Scientist: The target is an antibiotic biosynthesis monooxygenase family protein from Alicyclobacillus.

Target sequence: MKAVYARVIKVVLGAETGWEAQRIVDVLASVQRKFAGFINVKLLADYENGDYVSISFWETKENAMAAYQSIRNQLKQMIGDSFQWEPSVEYFEVYTPKEISLDSNET

Starting minibinder: NKIENAHRILDVSIVAFRAVRAAVKSGERKEYEDAISFLKKVREENKGNKDIVSLITWLIGFLESKIAAQ

Folding the sequences together gives this model.
């Protein structure tokens, strides 16, 4: 079976943009759920500095890339002039750590 | 079709965020009130779409809180 992939989007919006970042991610979650292979999305935020990382998880790299390609122009329009530099978009294969059962006999 | 609905949500979100950002940038009560009126119309036009209704409702509340803080 092919590994799960993450799409990582990093964006800087600046101070006092938490309301915007959260609502944009709410929209992205709703939208991306409609695409093949979507698993979930999380927003990592430094609200004081307005630094954000969106991490979405997909069944395949191809799923992640196809969904982004479909929505990227509208996403850019939705963010508008809020970002201070071009957002970065990167893809990573996910490795899930194996559980080491040092206390496996506990109830 | 689910993909067409995704693009519709994005299209509505584009205009909604533009209206809110424009009102916030102006700081003027009339611009906040005009944005709220616009968003209420958008919400009614999209009342069958829970995602759009939820987003617009939050944005209206956000604008109302900005007015109250003036």
């Amino acid at each position: 079976m092919k590994a799960v992939y993450a799409r990582v989007i990093k964006v800087v919006l600046g101070a006092e943009t938490g309301w915007e970042a959260q609502r944009i991610v709410d929209v992205l979650a709703s939208v991306q759920r409609k695409f093949a292979g979507f698993i979930n999305v999380k927003l990592l935020a430094d609200y004081e500095n307005g630094d954000y990382v969106s991490i979405s998880f997909w069944e395949t790299k191809e799923n992640a890339m196809a969904a982004y390609q479909s929505i990227r122009n509208q996403l850019k329009q939705m963010i508008g002039d809020s970002f201070q530099w071009e957002p970065s978009v990167e893809y990573f294969e996910v490795y899930t750590p194996k559980e080491i059962s040092l206390d496996s006999n506990e109830t | 079709n689910k993909i067409e609905n995704a693009h519709r949500i994005l299209d509505v979100s584009i205009v909604a965020f533009r209206a809110v950002r424009a009102a916030v940038k102006s700081g003027e009560r009339k611009e906040y009130e005009d944005a709220i009126s616009f968003l209420k119309k958008v919400r009614e036009e999209n009342k069958g779409n829970k995602d759009i209704v939820s987003l617009i409702t939050w944005l209206i509340g956000f604008l109302e809180s900005k007015i109250a803080a003036q």

The structures and binding effects here are computed, so they are plausible guesses rather than measurements.

In the binder's first helix, I14 rests against target Q74, Q77 and M78. Does I14P impair binding?

Colleague: Yes, predicted binding is severely impaired, and the starting design remains the running best. No reliable bound arrangement emerges. Proline lacks a backbone amide hydrogen and probably disrupts this helix.

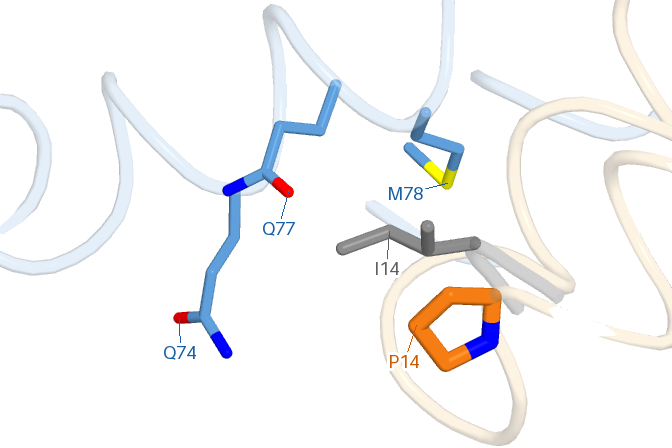
I14P laid onto the earlier pose, with the old side chain gray, the new one orange, and target Q74, Q77 and M78 blue. Here and below, any dashes link polar atoms that lie close in one sampled model; the text goes by what most predictions agree on, which may be fewer bonds.

Scientist: Next door, S13 touches target V27 and M78. Is binding enhanced by S13D?

Colleague: No, it is essentially unaltered in the prediction, so serine stays. Aspartate trades those contacts for a salt bridge with target R23, and the gain and loss may cancel.

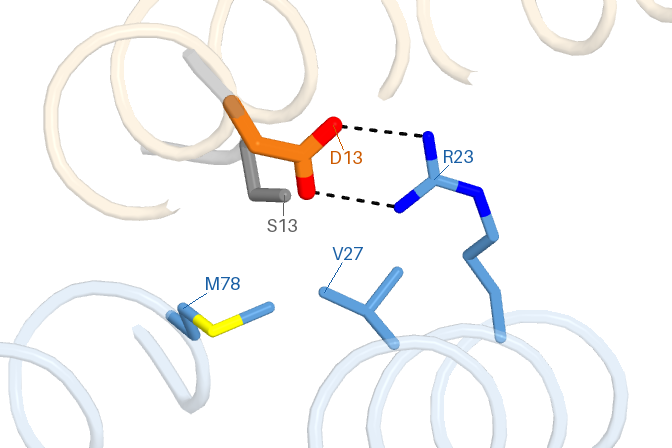
S13D beside target R23, V27 and M78.

Scientist: Binder D11 hydrogen-bonds to target Q74. What would you anticipate from D11Y?

Colleague: Essentially no change in predicted binding, so it isn't adopted. Tyrosine only grazes Q74, suggesting that this hydrogen bond is dispensable.

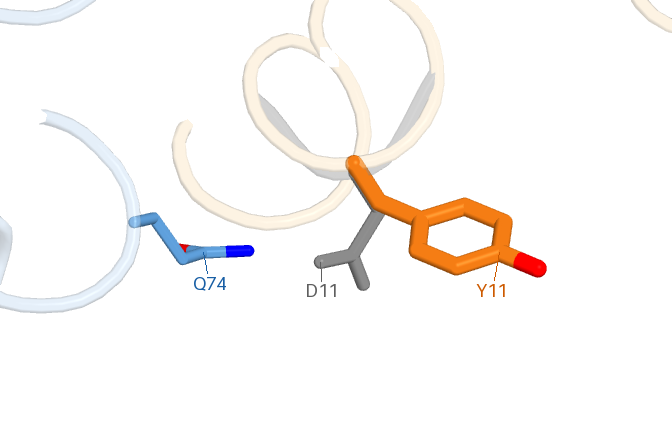
D11Y beside target Q74.

Scientist: Binder L10 nestles among target V31, I71 and Q74. L10F: keep or toss?

Colleague: Toss; modelled binding worsens greatly. Phenylalanine retains those partners and adds target V27, L75 and M78, while binder S13 loses M78. The rigid ring may crowd the site, so touching more need not mean fitting better.

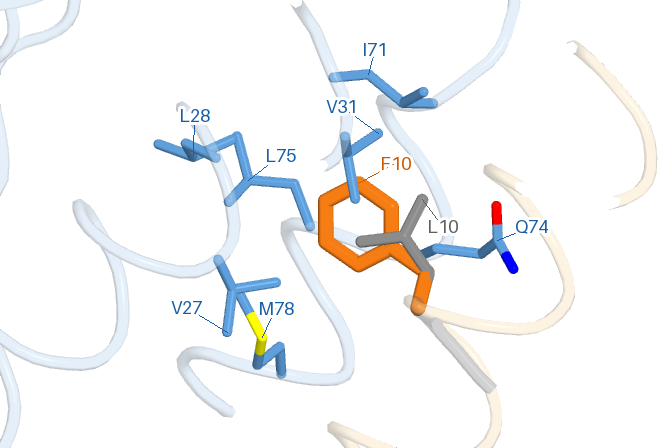
L10F among target V27, V31, I71, Q74, L75 and M78.

Scientist: Near the binder's N-terminus, I3 leans on target F35. Does I3V impair binding?

Colleague: No; binding is predicted to stay intact, though the running best keeps isoleucine. Valine still reaches F35, so a smaller branched hydrophobic residue seems sufficient.

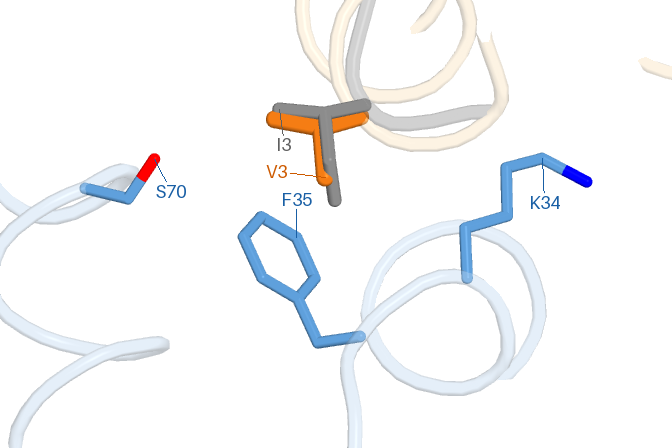
I3V near target K34, F35 and S70.

Scientist: Farther along that helix, V20 meets target W19. Does V20S enhance binding?

Colleague: No, computed binding is about the same, and valine stays. Serine also lies against W19, so this contact apparently tolerates a small polar group.

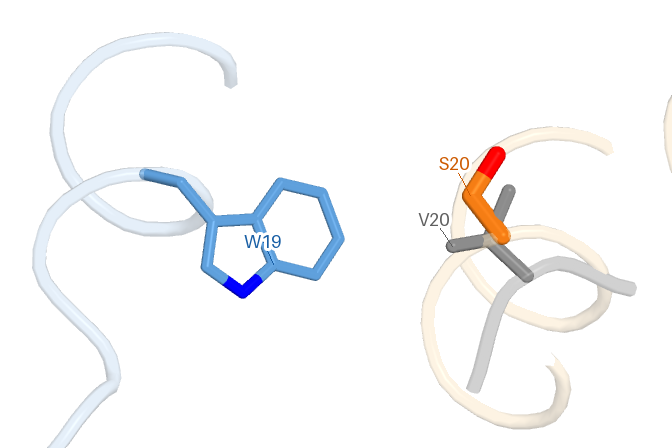
V20S beside target W19.

Scientist: Back at binder I14, against target Q74, Q77 and M78, what would you expect from I14L?

Colleague: Much the same predicted binding, leaving the running best unchanged. Leucine holds Q77 and M78 but loses Q74. Its similar size and greasiness probably suffice in this design.

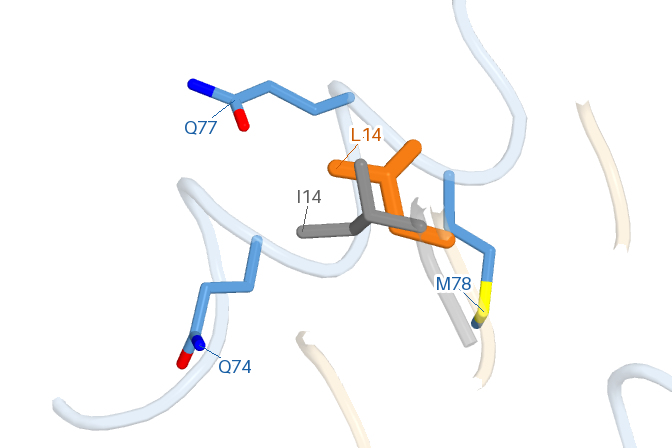
I14L beside target Q74, Q77 and M78.

Scientist: Y32, in the binder's second helix, makes no lasting contact with the target. Keep or toss Y32L?

Colleague: Keep; predicted binding improves, making this the running best. Leucine doesn't engage the target either, though binder R21 now nestles against its salt-bridge partner, target E20. The contacts don't clearly explain the gain; leucine may suit the binder's own helical fold better.

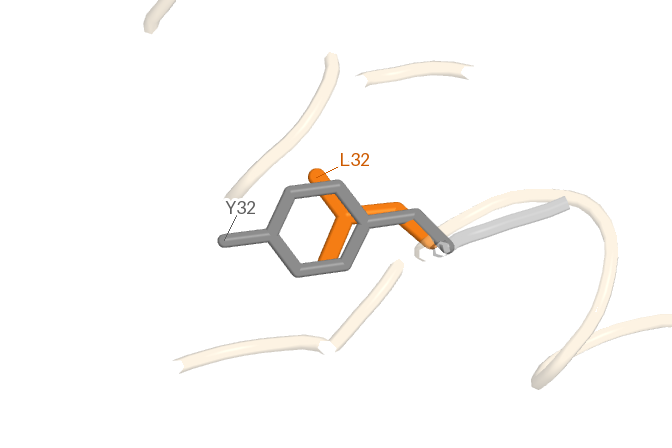
Y32L, with no target residue close enough to draw.

Scientist: In the first helix, binder F17 spans target W19, R23, I24 and M78. Does F17L impair binding?

Colleague: No, it improves modelled binding and joins Y32L in the running best. Leucine keeps only M78 of those partners, and binder L10 and S13 lose their contacts with it. Perhaps a smaller aliphatic side chain fits between the target's helices more comfortably than the ring.

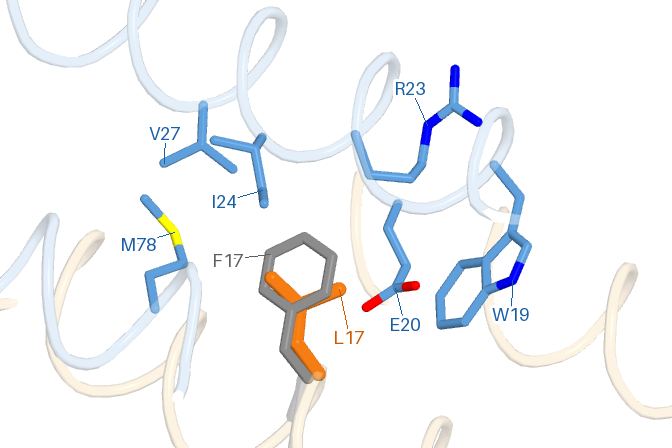
F17L among target W19, R23, I24 and M78.

Scientist: Binder I14 still touches target Q74, Q77 and M78. Is binding enhanced by I14L in this new background?

Colleague: No, it is predicted to diminish, so isoleucine stays. Leucine again loses Q74, and binder A6 loses target V31. The mutation was neutral earlier, so isoleucine's shape may matter more once position 17, a helical turn away, is smaller.

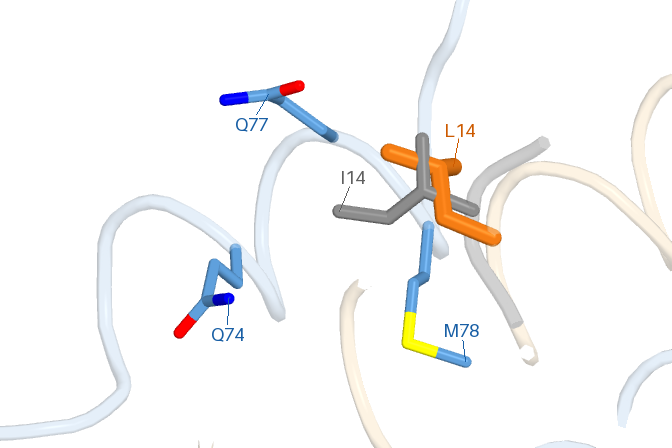
I14L with target Q74, Q77 and M78.

Scientist: Binder R18 only brushes target Q77. What do you anticipate for R18N?

Colleague: No real change in computed binding, and arginine is retained. Asparagine has no persistent target contact, which suggests this peripheral position contributes little.

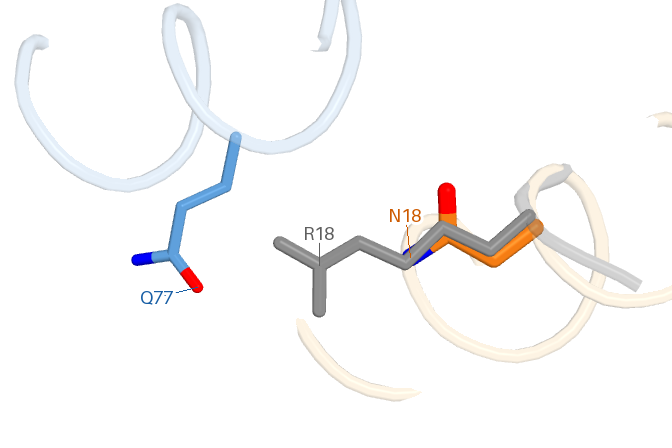
R18N near target Q77.

Scientist: In the binder's third helix, D51 hydrogen-bonds to target S30 and forms a salt bridge with K34. D51E: keep or toss?

Colleague: Either. Predicted binding is unaffected, and the running best keeps aspartate. The longer glutamate preserves the salt bridge but drops the bond to S30, which therefore looks optional.

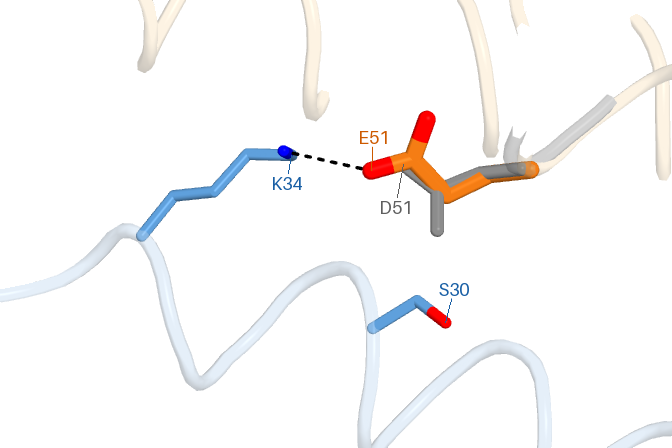
D51E beside target S30 and K34.

Scientist: Binder L17 now sits against target M78. Does L17A impair binding?

Colleague: Yes, modelled binding falls sharply, so leucine stays. Alanine scarcely reaches M78. Binder V24 picks up target W19, but binder A6, D51 and L55 lose contacts with target V31, S30 and R23, respectively. Position 17 seems to need intermediate bulk: phenylalanine is somewhat large and alanine much too small.

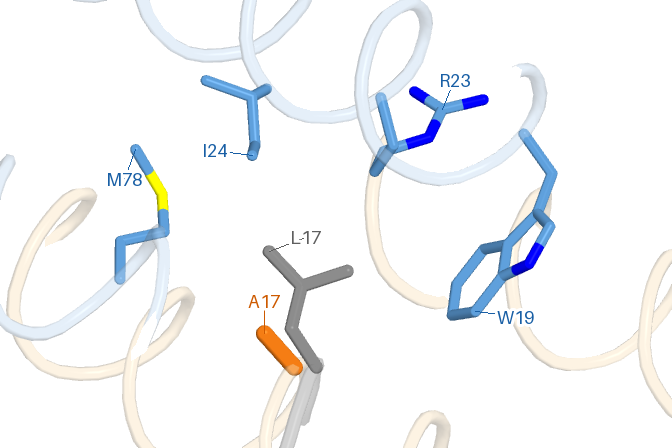
L17A among target W19, R23, I24 and M78.

Scientist: At the binder's N-terminal end, K2 lies alongside target K34. Is binding enhanced by K2R?

Colleague: No, it is predicted to be essentially unaltered, and lysine remains. Arginine keeps that contact and hydrogen-bonds to the backbone of target R33. Competition from water may make such a bond worth little.

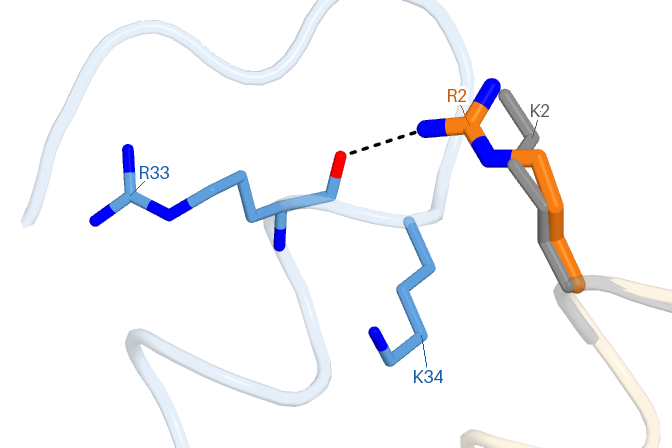
K2R beside target R33 and K34.

Scientist: Returning to binder D11 and its hydrogen bond with target Q74, what would D11S do?

Colleague: Very little to expected binding, so it isn't carried forward. Serine also hydrogen-bonds to Q74. Together with the tyrosine design, this suggests that neither charge nor size matters much here.

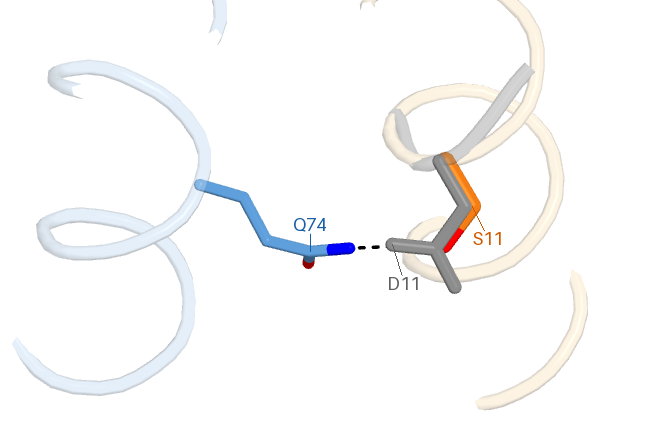
D11S beside target Q74.

Scientist: K2E reverses the charge of the binder residue touching target K34. Keep or toss?

Colleague: Either; computed binding holds steady, and the running best stands. Glutamate maintains the contact and adds a salt bridge with K34. At a helix end, the cost of shedding water and restraining both side chains may offset the attraction.

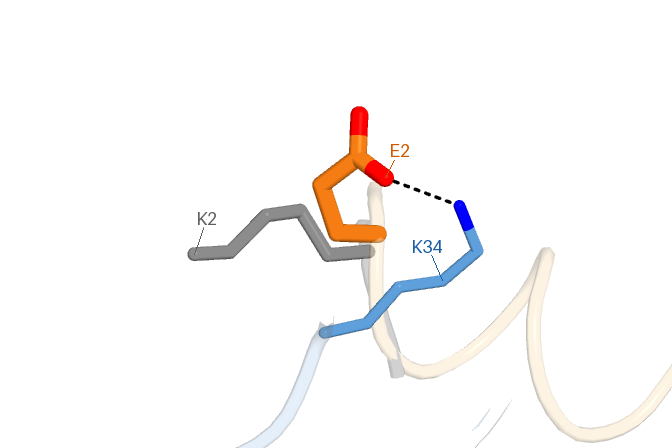
K2E beside target K34.

Scientist: Binder L10 contacts target V31, I71 and Q74. Does L10M impair binding?

Colleague: No; predicted binding is left intact, with no gain to carry forward. Methionine keeps those partners and adds target L75 and M78. Phenylalanine reaches those too, so the difference is probably that a flexible chain adapts where a ring cannot.

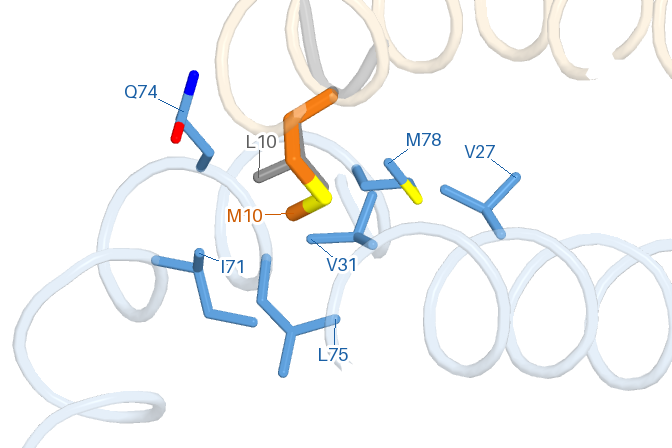
L10M among target V31, I71, Q74, L75 and M78.

Scientist: One turn earlier, binder A6 tucks against target V31 and K34. What outcome would you anticipate for A6I?

Colleague: A decline in modelled binding, so alanine stays. Isoleucine keeps both contacts and adds target F35, but binder H7 no longer rests against target S70. The extra bulk may nudge the helix out of place.

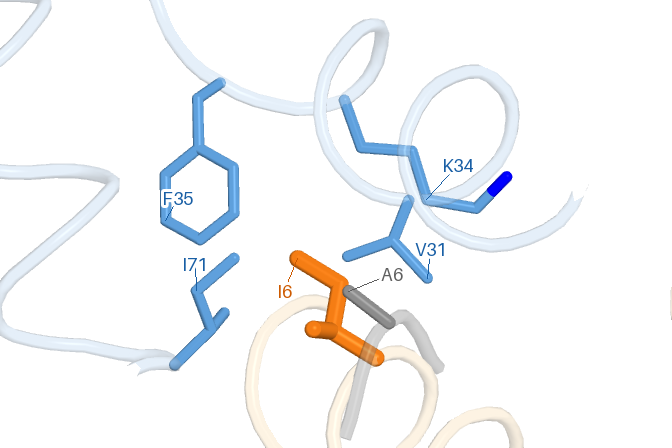
A6I among target V31, K34, F35 and I71.

Scientist: Which design is best overall?

Colleague: The one carrying Y32L and F17L. It is predicted to bind far better than the starting design, with a confidently modelled interface.

Final sequence: NKIENAHRILDVSIVALRAVRAAVKSGERKELEDAISFLKKVREENKGNKDIVSLITWLIGFLESKIAAQ

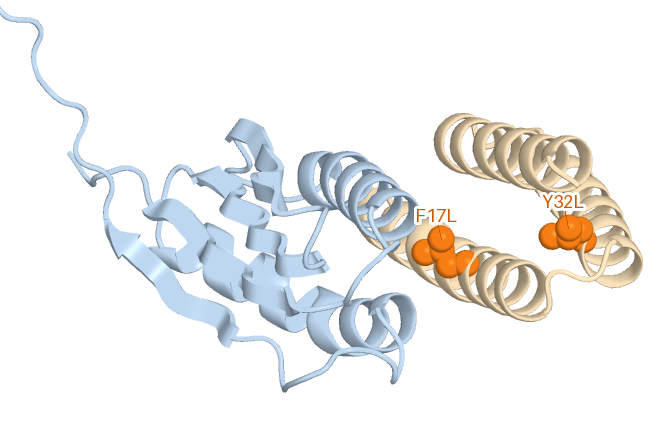
The final complex, with the target pale blue, the binder pale orange, and the Y32L and F17L side chains as orange spheres.

Scientist: So what does this target want from a binder?

Colleague: The predictions favor a helix with well-sized hydrophobic side chains facing target V31, I71, Q74, Q77 and M78. On the binder, that means small alanine at 6, leucine or methionine at 10, isoleucine at 14 and leucine at 17. Away from the interface, they prefer leucine to tyrosine at 32.

Around that core, binder H7 hydrogen-bonds to target S70 and Q74, binder R21 pairs with target E20, and binder W58, L59 and F62 cover target W19, though no mutation tests these roles. Either acidic residue at binder position 51 can pair with target K34, and binder positions 2, 3, 11, 13, 18 and 20 tolerate the substitutions tried.

The predictions disfavor proline within the binding helix, a rigid ring at 10, added bulk at 6 and shrinking 17 to alanine. Extra salt bridges and hydrogen bonds bring no clear predicted gain, and a comfortable hydrophobic fit appears to matter more.